Nanobody substitutions at a helical surface of a ChbG/HpnK family deacetylase

The nanobody covered a patch of helices and adjoining loops on a ChbG/HpnK family deacetylase from Bacillota, where exposed hydrophobic side chains lay beside acidic ones. All structures and binding effects described here were computed, not measured.

Target sequence: MVETKLIIRADDLGYSDAVNIGIERSVHKGIINNVGVMVNMPTTLDGLSMIRDTKVCLGLHVVISSGRPLLNPKFIPSIVDDDGAFLSSADYRKAPNDFVNLDEVILEIEAQYQKFIELVGRKPDYFEGHAVVSDNFFKGLLVVAKCHQLNLLQVTLNSGRPSLLFKGHSLHVFMEGMNKDYNPYQTVLLNR

Starting nanobody sequence: EVQLVESGGGLVQAGGSLRLSCAASGRTFDILAMGWFRQAPGKERTFVARILWSGGSTYYADSVKGRFTISRDNAKNTVYLQMNSLKPEDTAIYYCAAPARGATSASGEYWGQGTQVTVSS

The two are predicted to dock like this:
């Protein structure tokens, strides 16, 4: 067997104070080595300050299903509601067809990438998207990641199970963490 | 950085037409889209129209559909708003806005300073 390197991730830095504190504790105990950062949330800067002195990898956790867009919502009407907030995960899942406009979602993904650089002071180590049922969101993530020469680390649901596409192979992902509406922890086993 | 300068505003009689221009300068290859917003006296700024830089997809507020047309000239880095069948309620300061790569503002857009349009009855 080739040497296996373990990627232990926490998602959703910035979601809430409680999530930020949980991530901070897990980073300092050495349990996690990767953190996905949501850049559109009010508590993101506080969360980043809590882990500033650590060596964790920081990824951009692109969100189009919680909070508000960074762009004026009228540039991106396909992914926002009448109040200008992002549509919910349920809205994307319930739709009979993918209503996400690819060019519009690319605009917002790019805005979130630039916000990451503003908040963190450097490029993300990788891209990922918060799970949303939309092929055009996935395509948008690939376009923007490629434009900036960054890897996309995207967990998708395959028959209700999370999976990661890596070099043409679908890998099952074992998610650790909370039993609630969100899961800030993720474990991926990669054979190199 | 990107700078946006609006022009073409003025006084026009109801039923008349105007063409607004928004010229972009600076790092214009970073522009992803451009749009028009307007602010009437004592009211909040509202959306008018936007055009995506790639592909040219347009989107209009309901209040201007069929009367206003947004277009672009990529060679001149300029977006136009052709306003036909103008009404007194179209009276406002018209602002240009552009999402762009490398924008460091909180909103991710650059904004112009605006041009006044006044429609008399």
């Amino acid at each position: 067997m080739v040497e296996t390197k373990l990627i232990i991730r926490a998602d959703d830095l910035g979601y809430s104070d409680a999530v930020n504190i949980g991530i901070e504790r897990s980073v300092h105990k050495g349990i996690i080595n990767n953190v996905g950062v949501m850049v559109n949330m009010p508590t993101t800067l506080d969360g980043l300050s809590m882990i500033r002195d650590t060596k964790v990898c920081l990824g951009l956790h692109v969100v189009i299903s919680s909070g508000r867009p960074l762009l004026n919502p009228k540039f991106i009407p396909s992914i926002v509601d009448d109040d200008g907030a992002f549509l919910s995960s349920a809205d994307y899942r319930k739709a009979p067809n993918d209503f996400v406009n690819l060019d519009e979602v690319i605009l917002e993904i790019e805005a979130q990438y630039q916000k990451f650089i503003e908040l963190v002071g450097r490029k993300p180590d990788y891209f990922e998207g918060h799970a949303v049922v939309s092929d055009n969101f996935f395509k948008g993530l690939l376009v923007v990641a490629k434009c900036h020469q960054l890897n996309l680390l995207q967990v998708t649901l395959n028959s209700g199970r999370p999976s990661l596409l890596f070099k043409g192979h679908s890998l099952h992902v074992f998610m650790e963490g909370m039993n609630k509406d969100y899961n800030p922890y993720q474990t991926v086993l990669l054979n190199r | 950085e990107v700078q946006l300068v609006e022009s073409g505003g003025g006084l026009v009689q109801a039923g008349g037409s105007l063409r607004l221009s928004c010229a972009a300068s600076g790092r214009t290859f970073d522009i992803l889209a451009m749009g028009w917003f307007r602010q009437a006296p004592g009211k909040e700024r509202t959306f008018v129209a936007r055009i995506l830089w790639s592909g040219g997809s347009t989107y209009y507020a309901d209040s201007v559909k069929g009367r206003f047309t947004i277009s672009r000239d990529n060679a001149k880095n300029t977006v136009y708003l052709q306003m036909n069948s103008l009404k007194p309620e179209d009276t406002a300061i018209y602002y240009c806005a552009a999402p762009a790569r490398g924008a460091t503002s909180a909103s991710g857009e650059y904004w112009g300073q605006g041009t006044q349009v006044t429609v008399s009855s």

Numbering ran sequentially along each chain, without an antibody scheme. Initially, binder A33, F37, R50, A97 and P99 surrounded target F75, and R50 also formed a salt bridge with target E104. Each variant was built from and compared with the reference, the best design up to that point.

1. L52N with E109M gave much lower predicted affinity. In the reference, binder L52 in CDR2 lay against target D103, while binder E109 in CDR3 contacted target L71 and hydrogen-bonded to the N72 backbone. The variant could not be placed reliably, so neither substitution could be singled out.

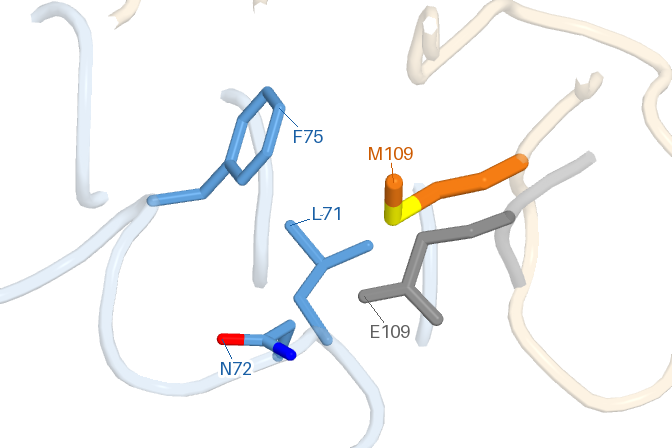
Binder E109M is shown beside target L71, N72 and F75, with the old side chain gray, the new one orange and target residues blue. The close-ups each come from a single predicted structure, whose polar contacts are dashed; the description keeps to bonds found in a majority of the models.

2. A106D produced a poorer predicted binder. The CDR3 alanine had grazed target L70 and K115, whereas aspartate grazed only L70. No salt bridge to the lysine appeared, and these marginal contacts did not explain the decline.

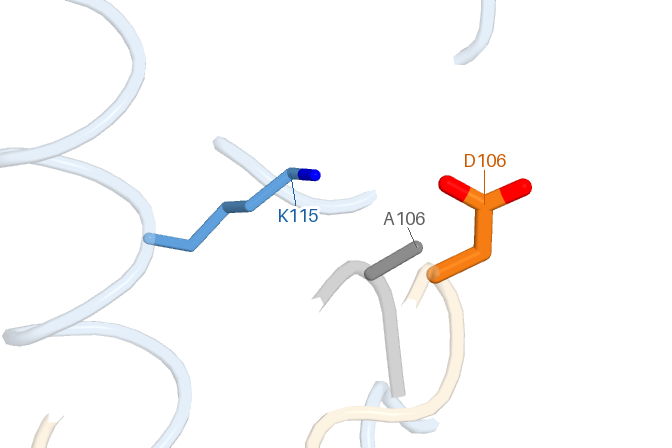
Binder A106D is shown with target K115.

3. A106G with S107V was far superior by the score and became the reference. Both CDR3 positions had only skimmed the target. Binder G106 now formed a backbone-to-backbone hydrogen bond with target Q114, and binder V107 packed against target A111 and Q114. Binder E109 gained a hydrogen bond to target N72, although binder F37, A97 and P99 lost some packing. Glycine may have let the loop approach the helix while valine supplied nonpolar surface, but their contributions were not separated.

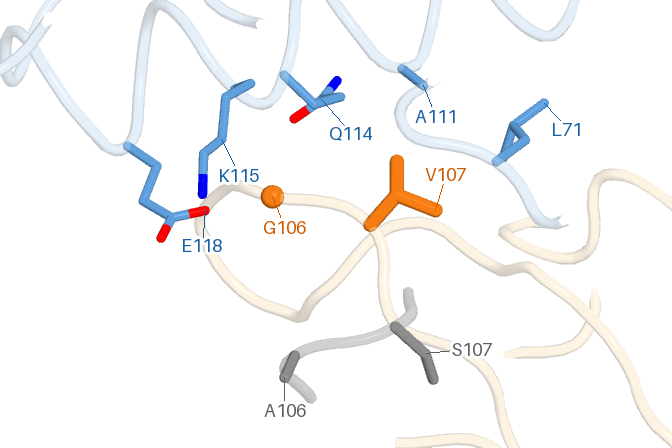
An overlay shows binder A106G and S107V near target L71, A111 and Q114.

4. G35D with A97V made a much poorer predicted binder. Binder G35 and A97 had each lightly touched target F75, and no dependable binding geometry emerged after the change. A charge or added bulk may have been difficult to accommodate beside the aromatic ring.

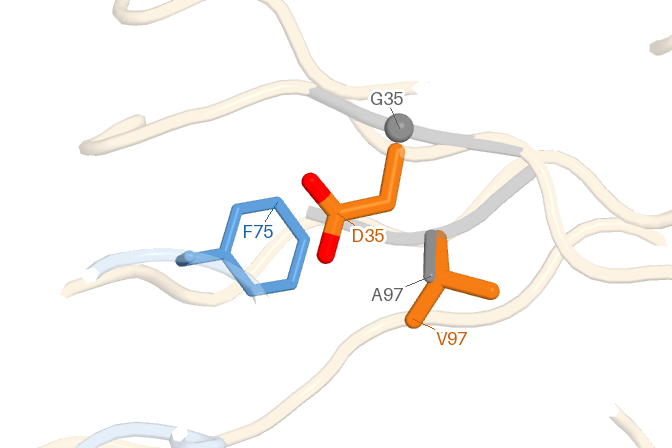
An overlay shows binder G35D and A97V beside target F75.

5. With M34L, P99L and R101M together, predicted affinity was far lower. Binder M34 had brushed target F75, binder P99 had packed against it, and binder R101 had paired with target E110 while contacting Q114. Methionine could not preserve that salt bridge, but the variant's placement was uncertain and the cause remained unresolved.

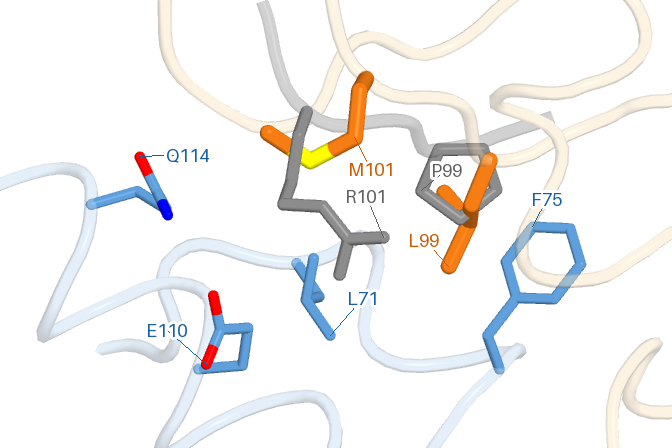
Binder P99L and R101M are shown with target L71, F75, E110 and Q114.

6. S105P was far inferior by the score. Binder S105 had rested against target I117 and E118, and the proline variant yielded no reliable complex. Proline restricts the backbone and lacks an amide hydrogen, either of which could have disturbed this part of CDR3.

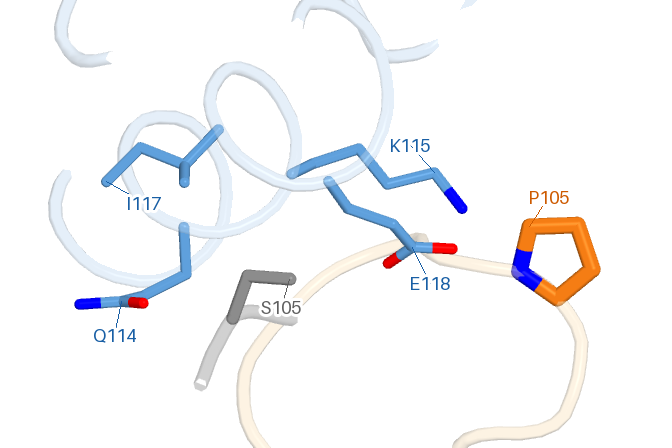
An overlay shows binder S105P near target Q114, I117 and E118.

7. L32Y with S105F gave sharply lower predicted affinity. Binder L32 had contacted target L107, and binder S105 had contacted target I117 and E118. The new contacts could not be established, though either aromatic ring might have crowded the helix.

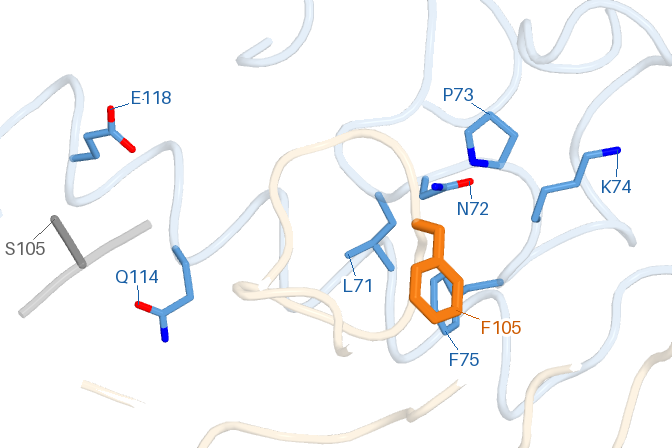
An overlay shows binder S105F with target residues including F75, Q114 and E118.

8. S105G yielded a better predicted binder and was carried forward. Serine's packing against target I117 and E118 gave way to glancing contact with those residues and Q114, so added packing did not explain the gain. Together with the proline and phenylalanine variants, this suggested that the loop benefited from a small, flexible residue here.

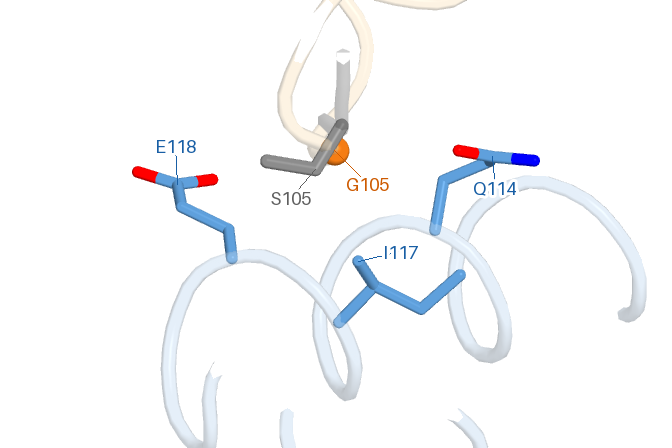
Binder S105G is shown beside target Q114, I117 and E118.

9. L52I, P99H and E109L together gave higher predicted affinity, and all three entered the reference. Binder I52 kept leucine's contacts with target D103, E104 and L107. Binder H99 retained packing against target L71 and F75 and added a hydrogen bond to the N72 backbone, which proline could not donate. Binder L109 lost glutamate's hydrogen bond and only grazed target N72. Elsewhere, binder L32 reached target E110 and binder V107 reached target L71, while binder F37 left target K74. Histidine may have compensated for the lost bond, but no substitution was tested alone.

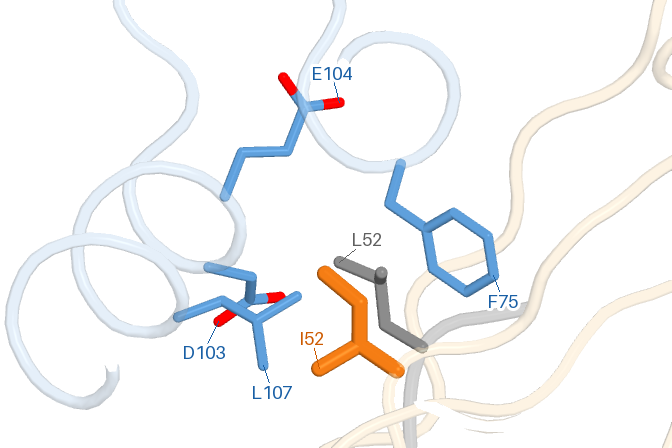
Binder L52I is shown with target F75, D103, E104 and L107.

10. The combination of H99I, V107S and G108L was inferior by the score. Binder I99 added contact with target L107 but lost the hydrogen bond to target N72. Binder S107 made no persistent contact, while binder L108 now lay against target E110, A111 and Q114. Binder I52 and R101 also lost some packing. The new nonpolar contacts apparently did not offset these losses.

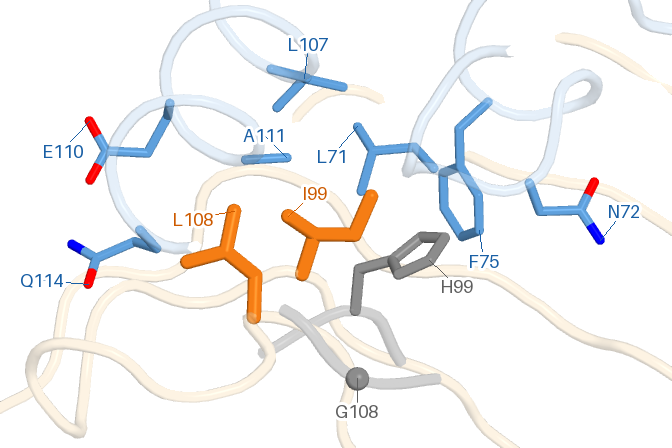
Binder H99I and G108L are shown with target residues including N72, F75, L107 and Q114.

11. I52R with Y59A produced a far poorer predicted binder. Binder I52 had packed against target D103, E104 and L107, and binder Y59 against target P77. Despite the acidic partners available to arginine, no trustworthy complex emerged. Arginine's length or the removal of the tyrosine ring could have been responsible.

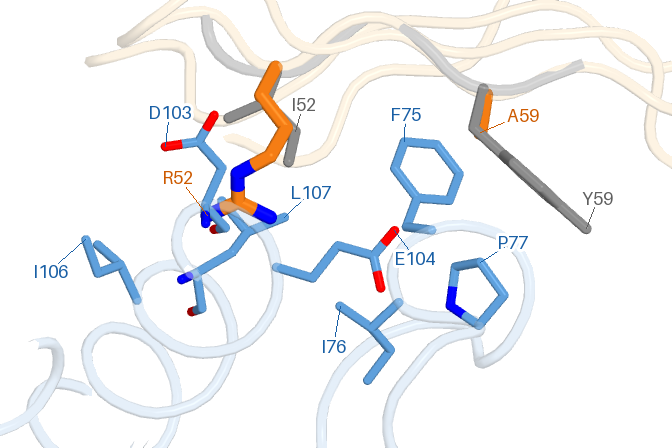
An overlay shows binder I52R and Y59A near target P77, D103, E104 and L107.

12. For Y59Q alone, predicted affinity was much lower. The binder tyrosine had rested against target P77, and the glutamine variant had no well-defined placement. Aromatic rings often stack favorably on proline, and a flexible amide was probably a poor replacement for that flat surface.

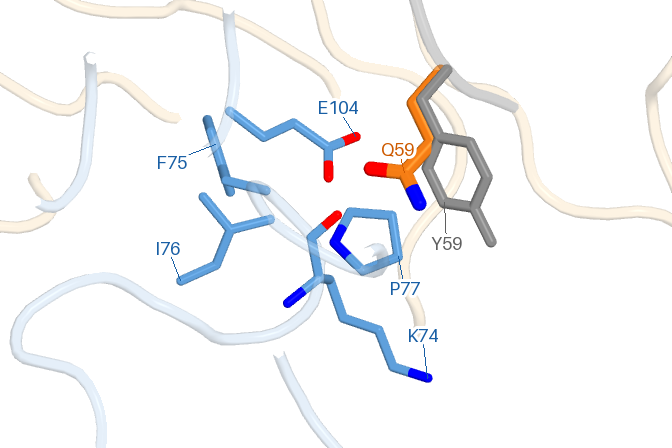
An overlay shows binder Y59Q near target K74, F75 and P77.

13. A33L, S57T and Y59I together were far inferior by the score. Binder L33 kept target F75 and reached L107, binder T57 largely withdrew from target D103, and binder I59 still contacted target P77. Framework contacts increased, but binder L32 and I52 lost packing, and the bond between binder G106 and target Q114 disappeared. The pattern suggested that the nanobody had shifted at the expense of more distant contacts.

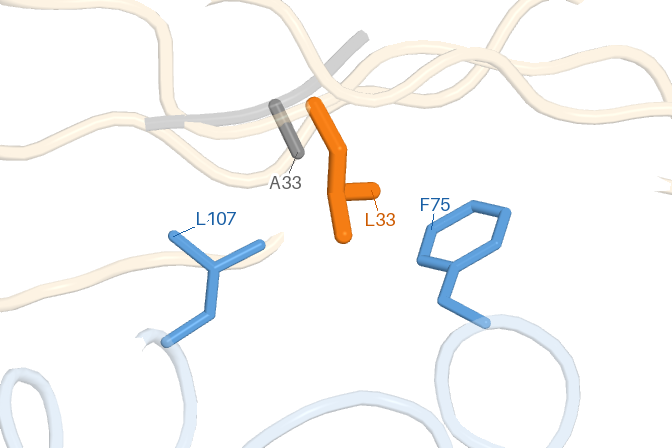
Binder A33L is shown with target F75 and L107.

14. S57R, H99W and G105E gave a much poorer predicted binder. In the reference, binder S57 contacted target D103, binder H99 engaged target L71, N72 and F75, and binder G105 skimmed the helix near target E118. The variant's contacts were indeterminate. Crowding by any of the larger side chains was plausible, as was repulsion between the new glutamate and target E118.

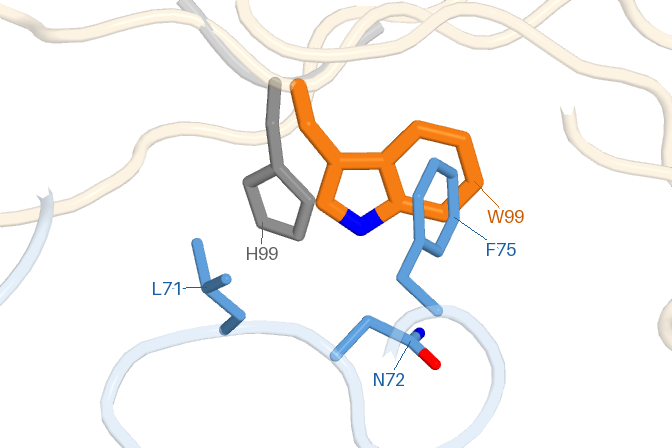
An overlay shows binder H99W beside target L71, N72 and F75.

15. After Y59S and G106F, predicted affinity was far lower. Binder S59 scarcely reached target P77, while binder F106 packed against target E118 and lost the backbone bond to Q114. Binder L32 and V107 also lost contacts, although binder F37 regained target K74. The result agreed with a preference for tyrosine at binder position 59 and glycine at 106, without separating the two.

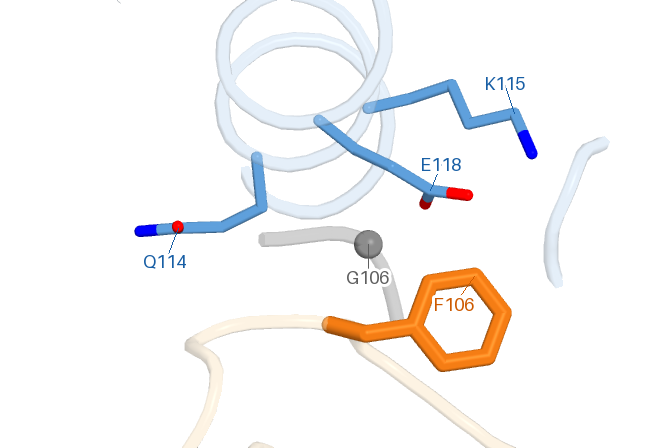
Binder G106F is shown with target Q114, K115 and E118.

16. L32I with A33F proved far inferior by the score. In CDR1, binder L32 had packed against target L107 and E110, and binder A33 against target F75. No reliable arrangement was obtained for the variant. Phenylalanine may have overfilled the space beside target F75, although isoleucine's different branching could also have mattered.

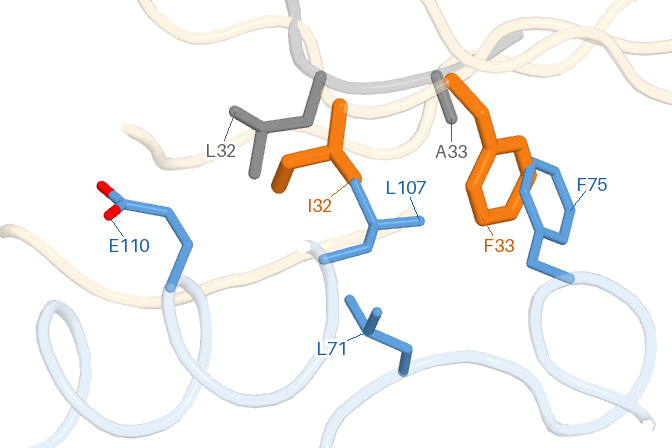
An overlay shows binder L32I and A33F near target L71, F75, L107 and E110.

Variant 9 was the best design overall and a far better predicted binder than the starting nanobody. It carried L52I, P99H, S105G, A106G, S107V and E109L, and its interface was modelled with confidence.

Final nanobody sequence: EVQLVESGGGLVQAGGSLRLSCAASGRTFDILAMGWFRQAPGKERTFVARIIWSGGSTYYADSVKGRFTISRDNAKNTVYLQMNSLKPEDTAIYYCAAHARGATGGVGLYWGQGTQVTVSS

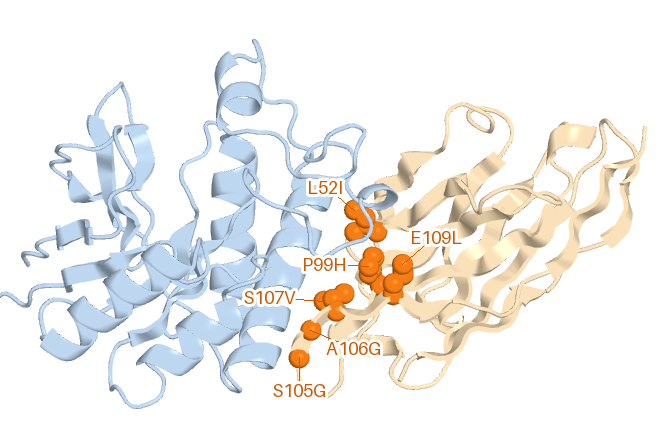
The final complex is shown with the target pale blue, the binder pale orange and side chains that differ from the start as orange spheres.

The predictions favored a binder that enclosed target F75 with a small A33, an aromatic F37, and R50 and H99, which combined packing with hydrogen bonds to the target backbone. Binder R50 and R101 supplied positive charges for target E104 and E110, respectively. Aliphatic binder L32 and I52 covered target L107, binder S57 met target D103, and the ring of binder Y59 lay against target P77. In CDR3, the favored arrangement was glycine at 105 and 106, with a backbone bond from 106 to target Q114, followed by valine against target L71, A111 and Q114.

Single substitutions argued against proline at binder position 105, aspartate at 106 and glutamine at 59. Less directly, combined substitutions suggested avoiding other replacements of binder Y59, added bulk at binder positions 33, 105 and 106, and extra charge or bulk at binder positions 35 and 97 beside target F75.